Nanobody substitutions against a Paenarthrobacter DUF3168 protein

The target is a DUF3168 domain-containing protein from Paenarthrobacter, possibly a single domain of it.

Target sequence: MASLPSALLWLIEYLDNNLTEEVRGEVPRNRPTVFVMVTTAGGDDRTSVTAAPQLLVESWADTILNAEALARKVDGLVGAAHGVTIDGVYCKGARRFGLPYESPVPESDAARYRQLVSLTFRRTE

Starting nanobody, numbered sequentially along the chain: QVQLQESGGGLVQAGGSLRLSCAASGSTSTPLAMGWYRQAPGKQREFVAISFESETNYAGSVKGRFTISRDNAKNTVYLQMNSLEPEDTAVYYCNVAVNGEGYWGQGTQVTVSA

This is the structural model for those sequences.
């Protein structure tokens, strides 16, 4: 890991530590039926006018009900992220924007929910 | 410091239409996301529609009847609700994501009579 990991990598590790479902930064080649994906929101990491980068968390499942259930679990975990330290990186704050929302995957029968979140950090070293 | 002003709710007969508006003031940045949620009595707040950058998404129960749009110059999001049904009766809440923060409106009542 680099000296200060991105918000993306920190959140992936946090969720992976707290979920049985696979957590990834991209859609895997051998896609699990149920998994969580985290990407940078806004599509451009260079959008520096915000106080903290915003992340898009996706909960994928075989049915819309299962995707919603996973998304609500993820929502709770993000809400509990403040005060957690991973590899010397302390989460100072965690924000969720609205509730998870239904976001169908184009040309796929997979179900998906999305949520926008933002995290702020400091290094404990 | 961001304030949300919702308007457009009211009483309407089934089959009718309403247009909700939500203006976000107190920020110079364009919101990353603006959306609508609703809560009927005794139920959890549920997703209705969201505009996230150039993407729009709808709950299955409203797709084809409701249209979300936004005016970034005014930081305002709209929800055009057509073919309203009694099951659409709820308090509708605006939600805005801007500058790494999320904001909820106070809600506007929509009542659809049979």
């Amino acid at each position: 890991m680099a000296s200060l990991p991105s918000a993306l990598l920190w959140l992936i590790e946090y969720l992976d530590n707290n979920l049985t479902e696979e957590v990834r930064g991209e859609v895997p080649r051998n896609r699990p039926t149920v998994f969580v994906m985290v990407t940078t929101a806004g599509g451009d990491d260079r959008t520096s006018v915000t106080a903290a980068p915003q992340l898009l968390v996706e909960s994928w499942a075989d049915t819309i009900l299962n995707a919603e259930a996973l998304a609500r679990k993820v929502d709770g975990l993000v809400g509990a992220a403040h005060g957690v330290t991973i590899d010397g990186v302390y989460c100072k704050g965690a924000r969720r924007f609205g509730l998870p929302y239904e976001s169908p995957v184009p040309e796929s029968d997979a179900a998906r929910y999305r949520q926008l979140v933002s995290l702020t950090f400091r290094r404990t070293e | 410091q961001v304030q949300l002003q919702e308007s457009g709710g009211g009483l309407v007969q089934a089959g009718g239409s309403l247009r909700l508006s939500c203006a976000a003031s107190g920020s110079t940045s364009t919101p990353l996301a603006m959306g609508w949620y609703r809560q009927a009595p005794g139920k959890q707040r549920e997703f209705v529609a969201i505009s996230f950058e150039s993407e729009t998404n709808y709950a299955g129960s409203v797709k084809g009847r409701f249209t979300i749009s936004r005016d970034n110059a005014k930081n305002t999001v709209y929800l055009q609700m057509n073919s309203l049904e009694p099951e659409d009766t709820a308090v509708y809440y605006c939600n805005v994501a801007v500058n790494g923060e999320g904001y909820w409106g106070q809600g506007t009542q929509v009542t659809v009579s049979a």

All structures and binding outcomes here are computed predictions, not assay measurements.

The starting nanobody is the first template, the best design so far, on which each variant is built and judged. Changing its CDR2 glutamate 53 to proline is predicted to preserve binding. Glu53 hydrogen-bonds to the backbone of target Gly42, whereas proline makes no lasting contact. The pose shifts, and binder Gln44 and Arg45 reach target Arg72, which may offset the loss. The template stays.

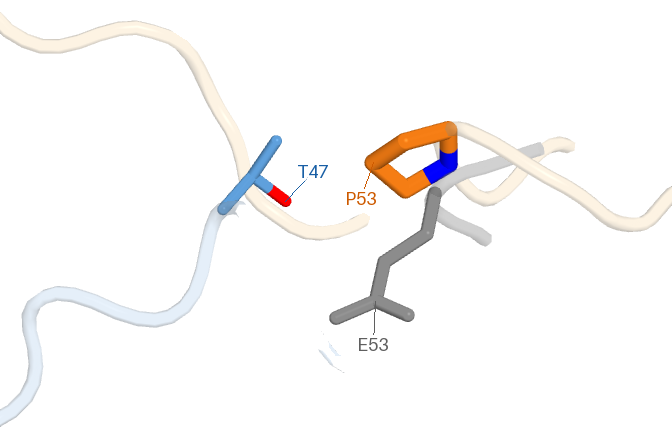
Glutamate 53 to proline near target Thr47, with the old binder laid onto the new pose, the old side chain gray, the new one orange and the target blue. Throughout, dashed lines are the polar contacts of just the one model drawn; the text goes by what most predictions agree on, which may be fewer bonds.

For phenylalanine 52 to tyrosine, also in CDR2, the predicted binding call is a gain. The ring still rests against target Leu56 and Leu116 but leaves Ala41, and binder Glu53 loses its hydrogen bond. The added hydroxyl has no evident partner, so the contacts do not explain the improvement. This variant becomes the template.

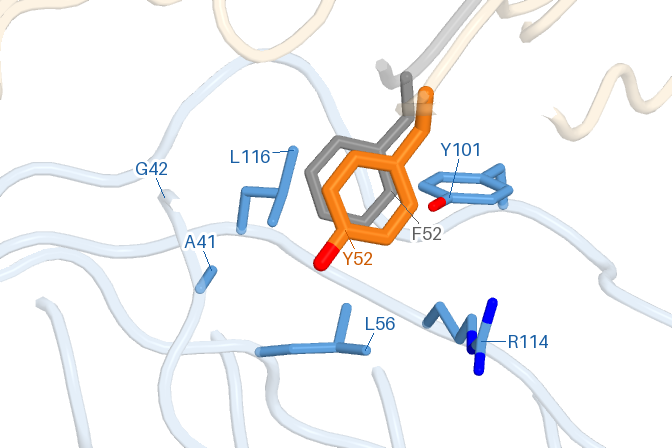
Phenylalanine 52 to tyrosine, with target Ala41, Leu56 and Leu116.

With CDR1 alanine 33 changed to leucine, the modelled interaction suffers. Alanine only grazes target Leu116, and leucine makes a full hydrophobic contact with it. However, binder Tyr52 loses that same residue and binder Asn57 leaves target Tyr101, suggesting that the extra bulk displaces CDR2 in this setting. Ala33 stays.

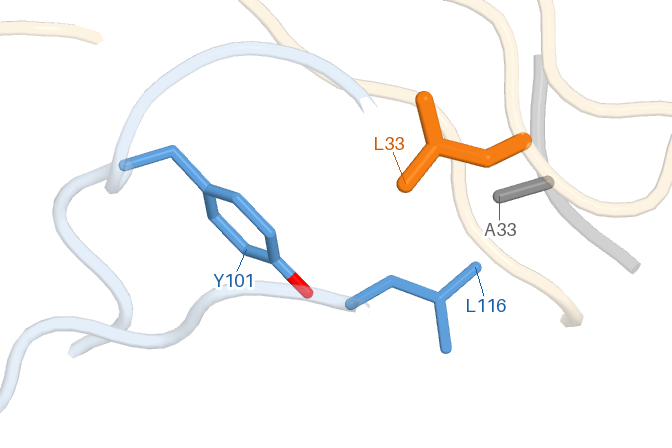
Alanine 33 to leucine, with target Tyr101 and Leu116.

Judged against the template, a variant with leucine 32 to tyrosine in CDR1 and serine 54 to threonine in CDR2 has a looser predicted hold. Leu32 lies against target Gln54 and Leu116, while Tyr32 gives up Leu116 and adds a hydrogen bond to Gln54. Binder position 54 has no steady contact in either form. Contacts with target Arg95, Gly98 and Tyr101 thin out, perhaps outweighing the new bond. Neither substitution is kept.

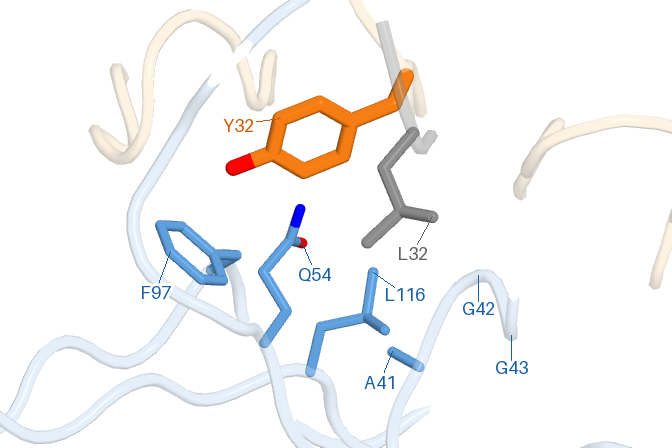
Leucine 32 to tyrosine, with target Gln54, Phe97 and Leu116.

Predicted binding under leucine 32 to tyrosine alone is severely impaired. The template's contacts with target Gln54 and Leu116 give way to a complex that cannot be modelled with confidence. The larger, more polar ring seems ill suited to this template even without Thr54, and Leu32 remains.

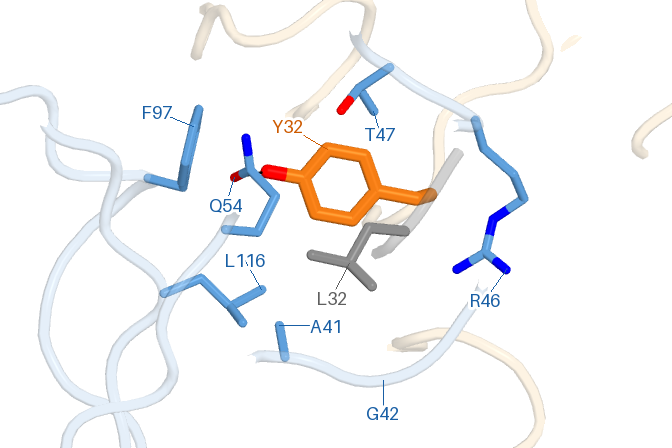
Leucine 32 to tyrosine, with target Arg46, Gln54 and Leu116.

The computed call for CDR3 glutamate 101 to tyrosine is essentially no change. The salt bridge to target Arg95 disappears, but the ring lies against that arginine, and binder Trp104 picks up target Leu99 while contacts with Gly98 and Tyr101 thin. Aromatic rings pair well with arginine, which may make the charge dispensable. The template keeps Glu101.

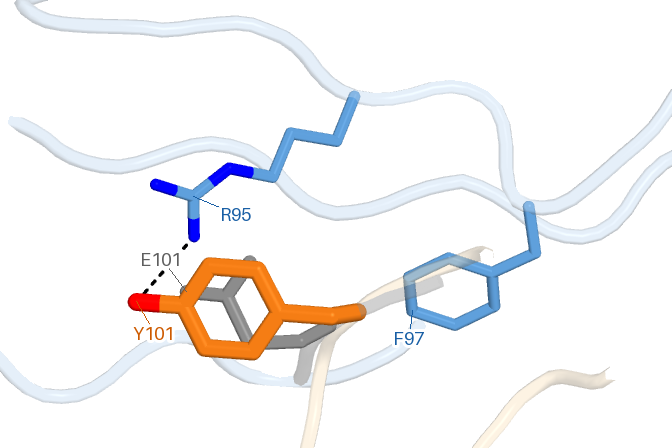
Glutamate 101 to tyrosine, with target Arg95 and Phe97.

The modelled interaction suffers when CDR2 glutamate 55 is changed to serine. Glu55 forms a salt bridge with target Arg114, and the short, neutral serine leaves no reliable pose. This charge pair probably helps locate the loop, and Glu55 is retained.

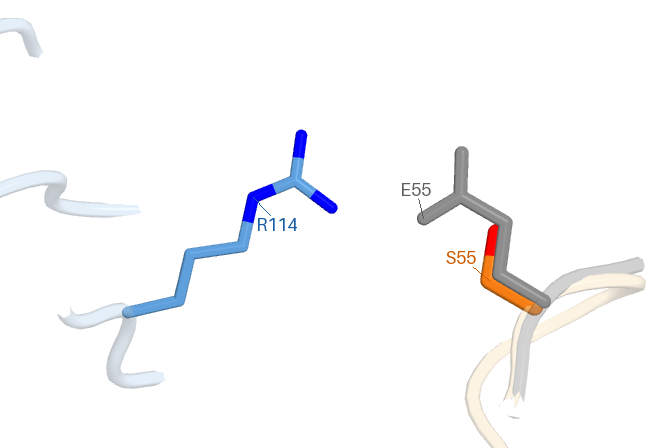
Glutamate 55 to serine, with target Arg114.

With tyrosine 52 to methionine and asparagine 57 to tryptophan, both in CDR2, the predicted hold is far looser. In the template, Tyr52 covers target Leu56 and Leu116, and Asn57 meets target Tyr101 and Ser103. The variant has no trustworthy pose. Either the lost ring at 52 or the added bulk at 57 could be responsible, and both are dropped.

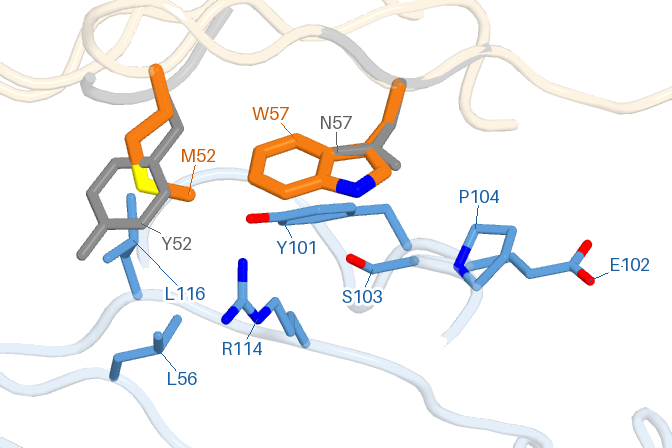
Tyrosine 52 to methionine and asparagine 57 to tryptophan, laid onto the earlier pose, with target Leu56, Tyr101, Ser103 and Leu116.

Under valine 98 to histidine and glycine 100 to phenylalanine, both in CDR3, predicted binding is preserved. The original residues only skim the target. His98 finds no steady partner, while Phe100 settles against target Ala52 and Gln54. The binder also gains target Arg72 and a bond to the Phe97 backbone, but cedes contacts with Gly98, Tyr101 and Leu116. The exchange appears even, and the template stands.

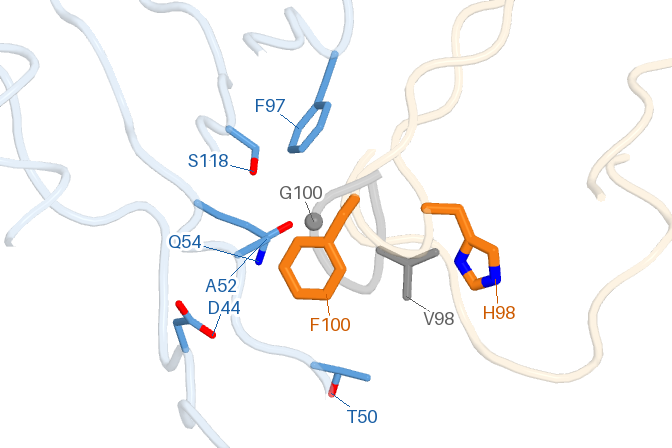
Glycine 100 to phenylalanine and valine 98 to histidine, with target Ala52, Gln54 and Phe97.

For leucine 32 to tyrosine together with alanine 33 to leucine, the predicted call is a large gain. Tyr32 hydrogen-bonds to target Gln54 and extends to Arg46, while Leu33 takes over the Leu116 contact that position 32 vacates. Binder Glu55 now bonds to target Tyr101 and the binder's Arg45 backbone to target Arg72, although Asn57 draws back from target Tyr101 and Ser103. Each substitution alone is unfavorable, so the benefit belongs to the pair. Plausibly, tyrosine makes room for leucine, which in turn restores the hydrophobic cover. This variant becomes the template.

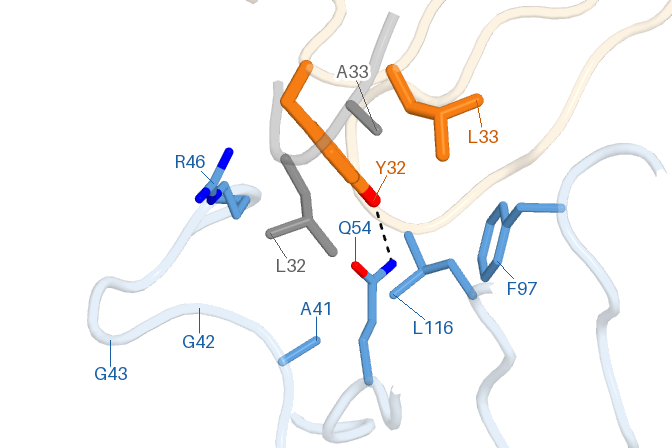
Leucine 32 to tyrosine and alanine 33 to leucine, with target Arg46, Gln54 and Leu116.

With serine 29 to methionine and leucine 33 to isoleucine, both in CDR1, the computed interaction suffers. Position 29 stays clear of the target, and Ile33 still reaches target Leu116. However, binder Tyr52 loses Leu116 and binder Glu55 loses its bond to target Tyr101. Isoleucine's branching near the backbone may disturb CDR2, though methionine cannot be ruled out. Neither is carried forward.

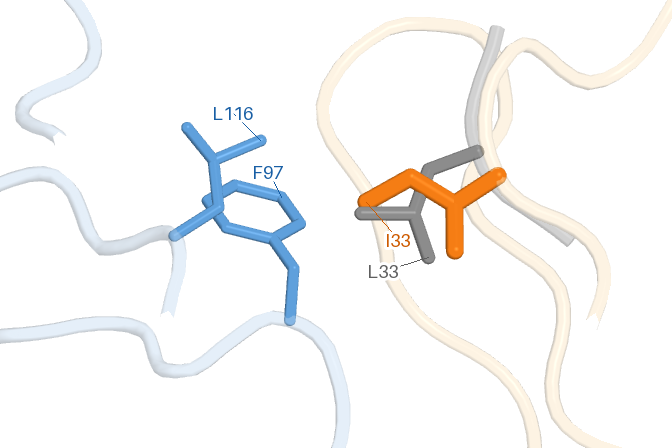
Leucine 33 to isoleucine, with target Phe97 and Leu116.

Against the template, the tyrosine 32 to glycine variant has a much looser predicted hold. Removing the side chain erases its contacts with target Arg46 and Gln54, and binder Tyr37 and Asn95 let go of target Gly98. A new backbone bond from binder Gly100 to target Arg95 does not compensate. Leu33 thus seems to need the ring beside it as well as room, and Tyr32 stays.

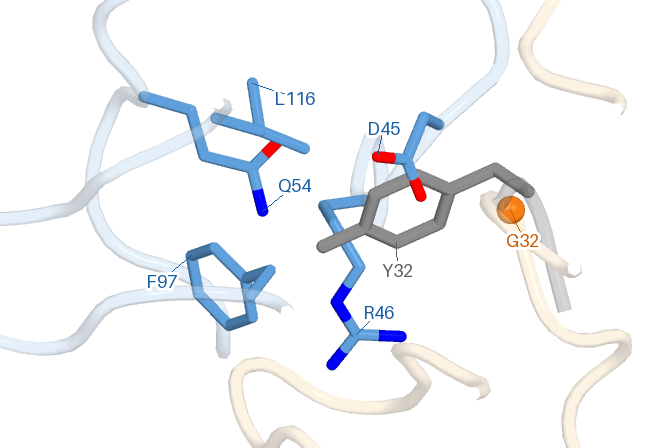
Tyrosine 32 to glycine, with target Arg46, Gln54 and Leu116.

Predicted binding under tyrosine 58 to histidine in CDR2 and asparagine 95 to glutamine in CDR3 is strongly impaired. Position 58 only brushes target Glu102 in either form. Gln95 still touches target Gly98 but lacks asparagine's hydrogen bond to its backbone, and binder Tyr37 loses Gly98. The longer amide may overshoot its partner, although the two substitutions are not tested apart. The template is unchanged.

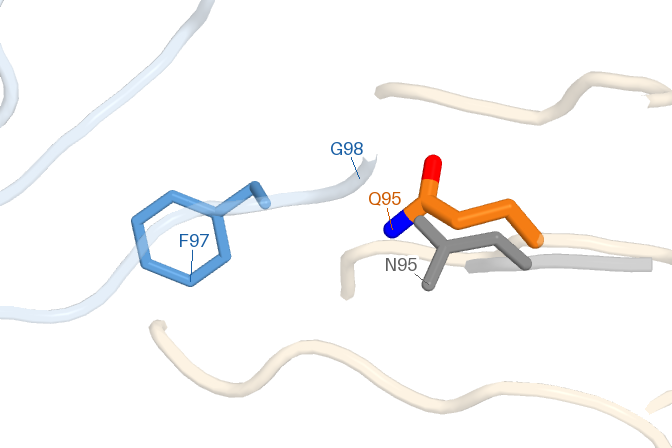
Asparagine 95 to glutamine, with target Phe97 and Gly98.

The computed call for asparagine 57 to aspartate is a large loss. Asn57 now only skirts the target loop from Tyr101 to Pro104, yet this similarly sized replacement yields no dependable pose. Repulsion from target Glu102 is one possibility, as is loss of the amide's hydrogen-bond donor. Asn57 is kept.

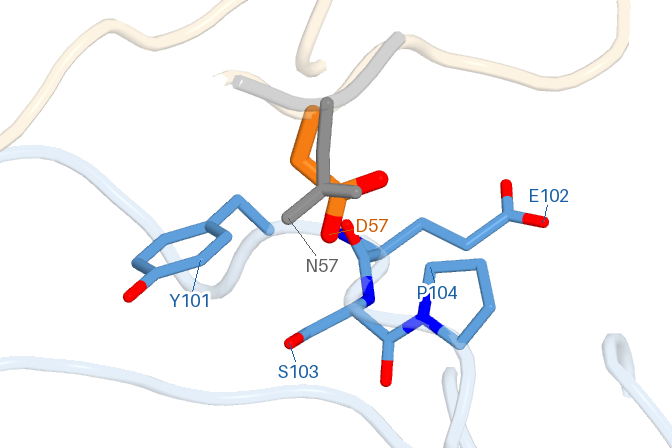
Asparagine 57 to aspartate, laid onto the earlier pose, with target Tyr101, Glu102, Ser103 and Pro104.

With tyrosine 52 to histidine and asparagine 57 to serine, the modelled interaction suffers badly. His52 keeps the contact with target Leu116, and Ser57 gains a hydrogen bond to the backbone of target Glu102. Elsewhere, binder Asn95 and Arg45 lose their bonds to target Gly98 and Arg72. The local gain may come at the expense of the overall fit, with neither substitution singled out. Both are discarded.

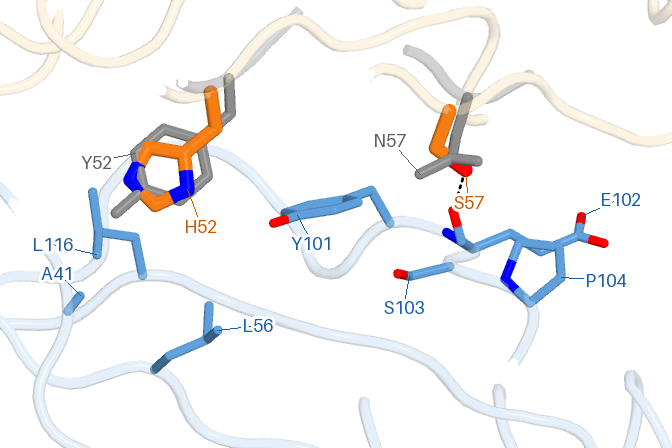
Tyrosine 52 to histidine and asparagine 57 to serine, with target Glu102 and Leu116.

For asparagine 57 to tyrosine, the predicted hold is far looser than the template's. Asparagine's light touch on the target's Tyr101 to Pro104 loop is replaced by an uncertain pose. Bulk could matter, but variants with small residues here also fare poorly, so asparagine may serve a shaping role that its contacts do not reveal. The template stays.

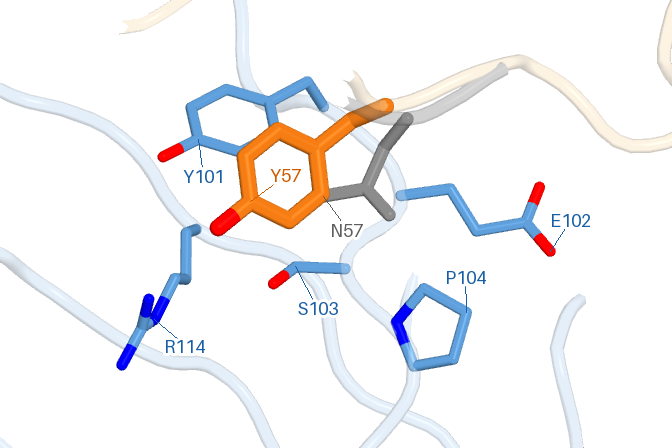
Asparagine 57 to tyrosine, laid onto the earlier pose, with target Tyr101, Glu102, Ser103 and Pro104.

The best design overall carries leucine 32 to tyrosine, alanine 33 to leucine and phenylalanine 52 to tyrosine. It is predicted to bind far better than the starting nanobody, with a confidently modelled interface.

Final sequence: QVQLQESGGGLVQAGGSLRLSCAASGSTSTPYLMGWYRQAPGKQREFVAISYESETNYAGSVKGRFTISRDNAKNTVYLQMNSLEPEDTAVYYCNVAVNGEGYWGQGTQVTVSA

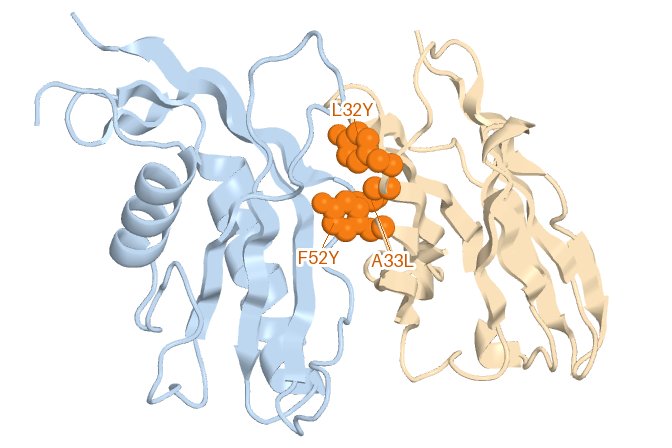
The whole final complex, with the target pale blue, the binder pale orange and the side chains that differ from the start as orange spheres.

The predictions favor a binder that covers target Leu116 with Leu33 and Tyr52, while Tyr32 lies against target Arg46 and hydrogen-bonds to Gln54. Positions 32 and 33 are best treated as a unit. They also favor an acidic Glu55, which pairs with target Arg114 and bonds to Tyr101 and Ser103, and a short amide at binder 95 for the backbone of target Gly98. Binder Tyr37, Arg45, Phe47, Ile50 and Trp104 line the target's Gly98 to Glu102 stretch, though none is varied here. Binder positions 53, 98, 100 and 101 look tolerant, at least on the earlier templates.

The predictions argue against introducing Tyr32 or Leu33 alone, stripping the side chain from 32, trading Glu55 for a small neutral residue, or replacing Asn57, however slight its contacts look. A new local contact is not enough for this target if it loosens the binder's grip around Gly98, Tyr101 and Leu116.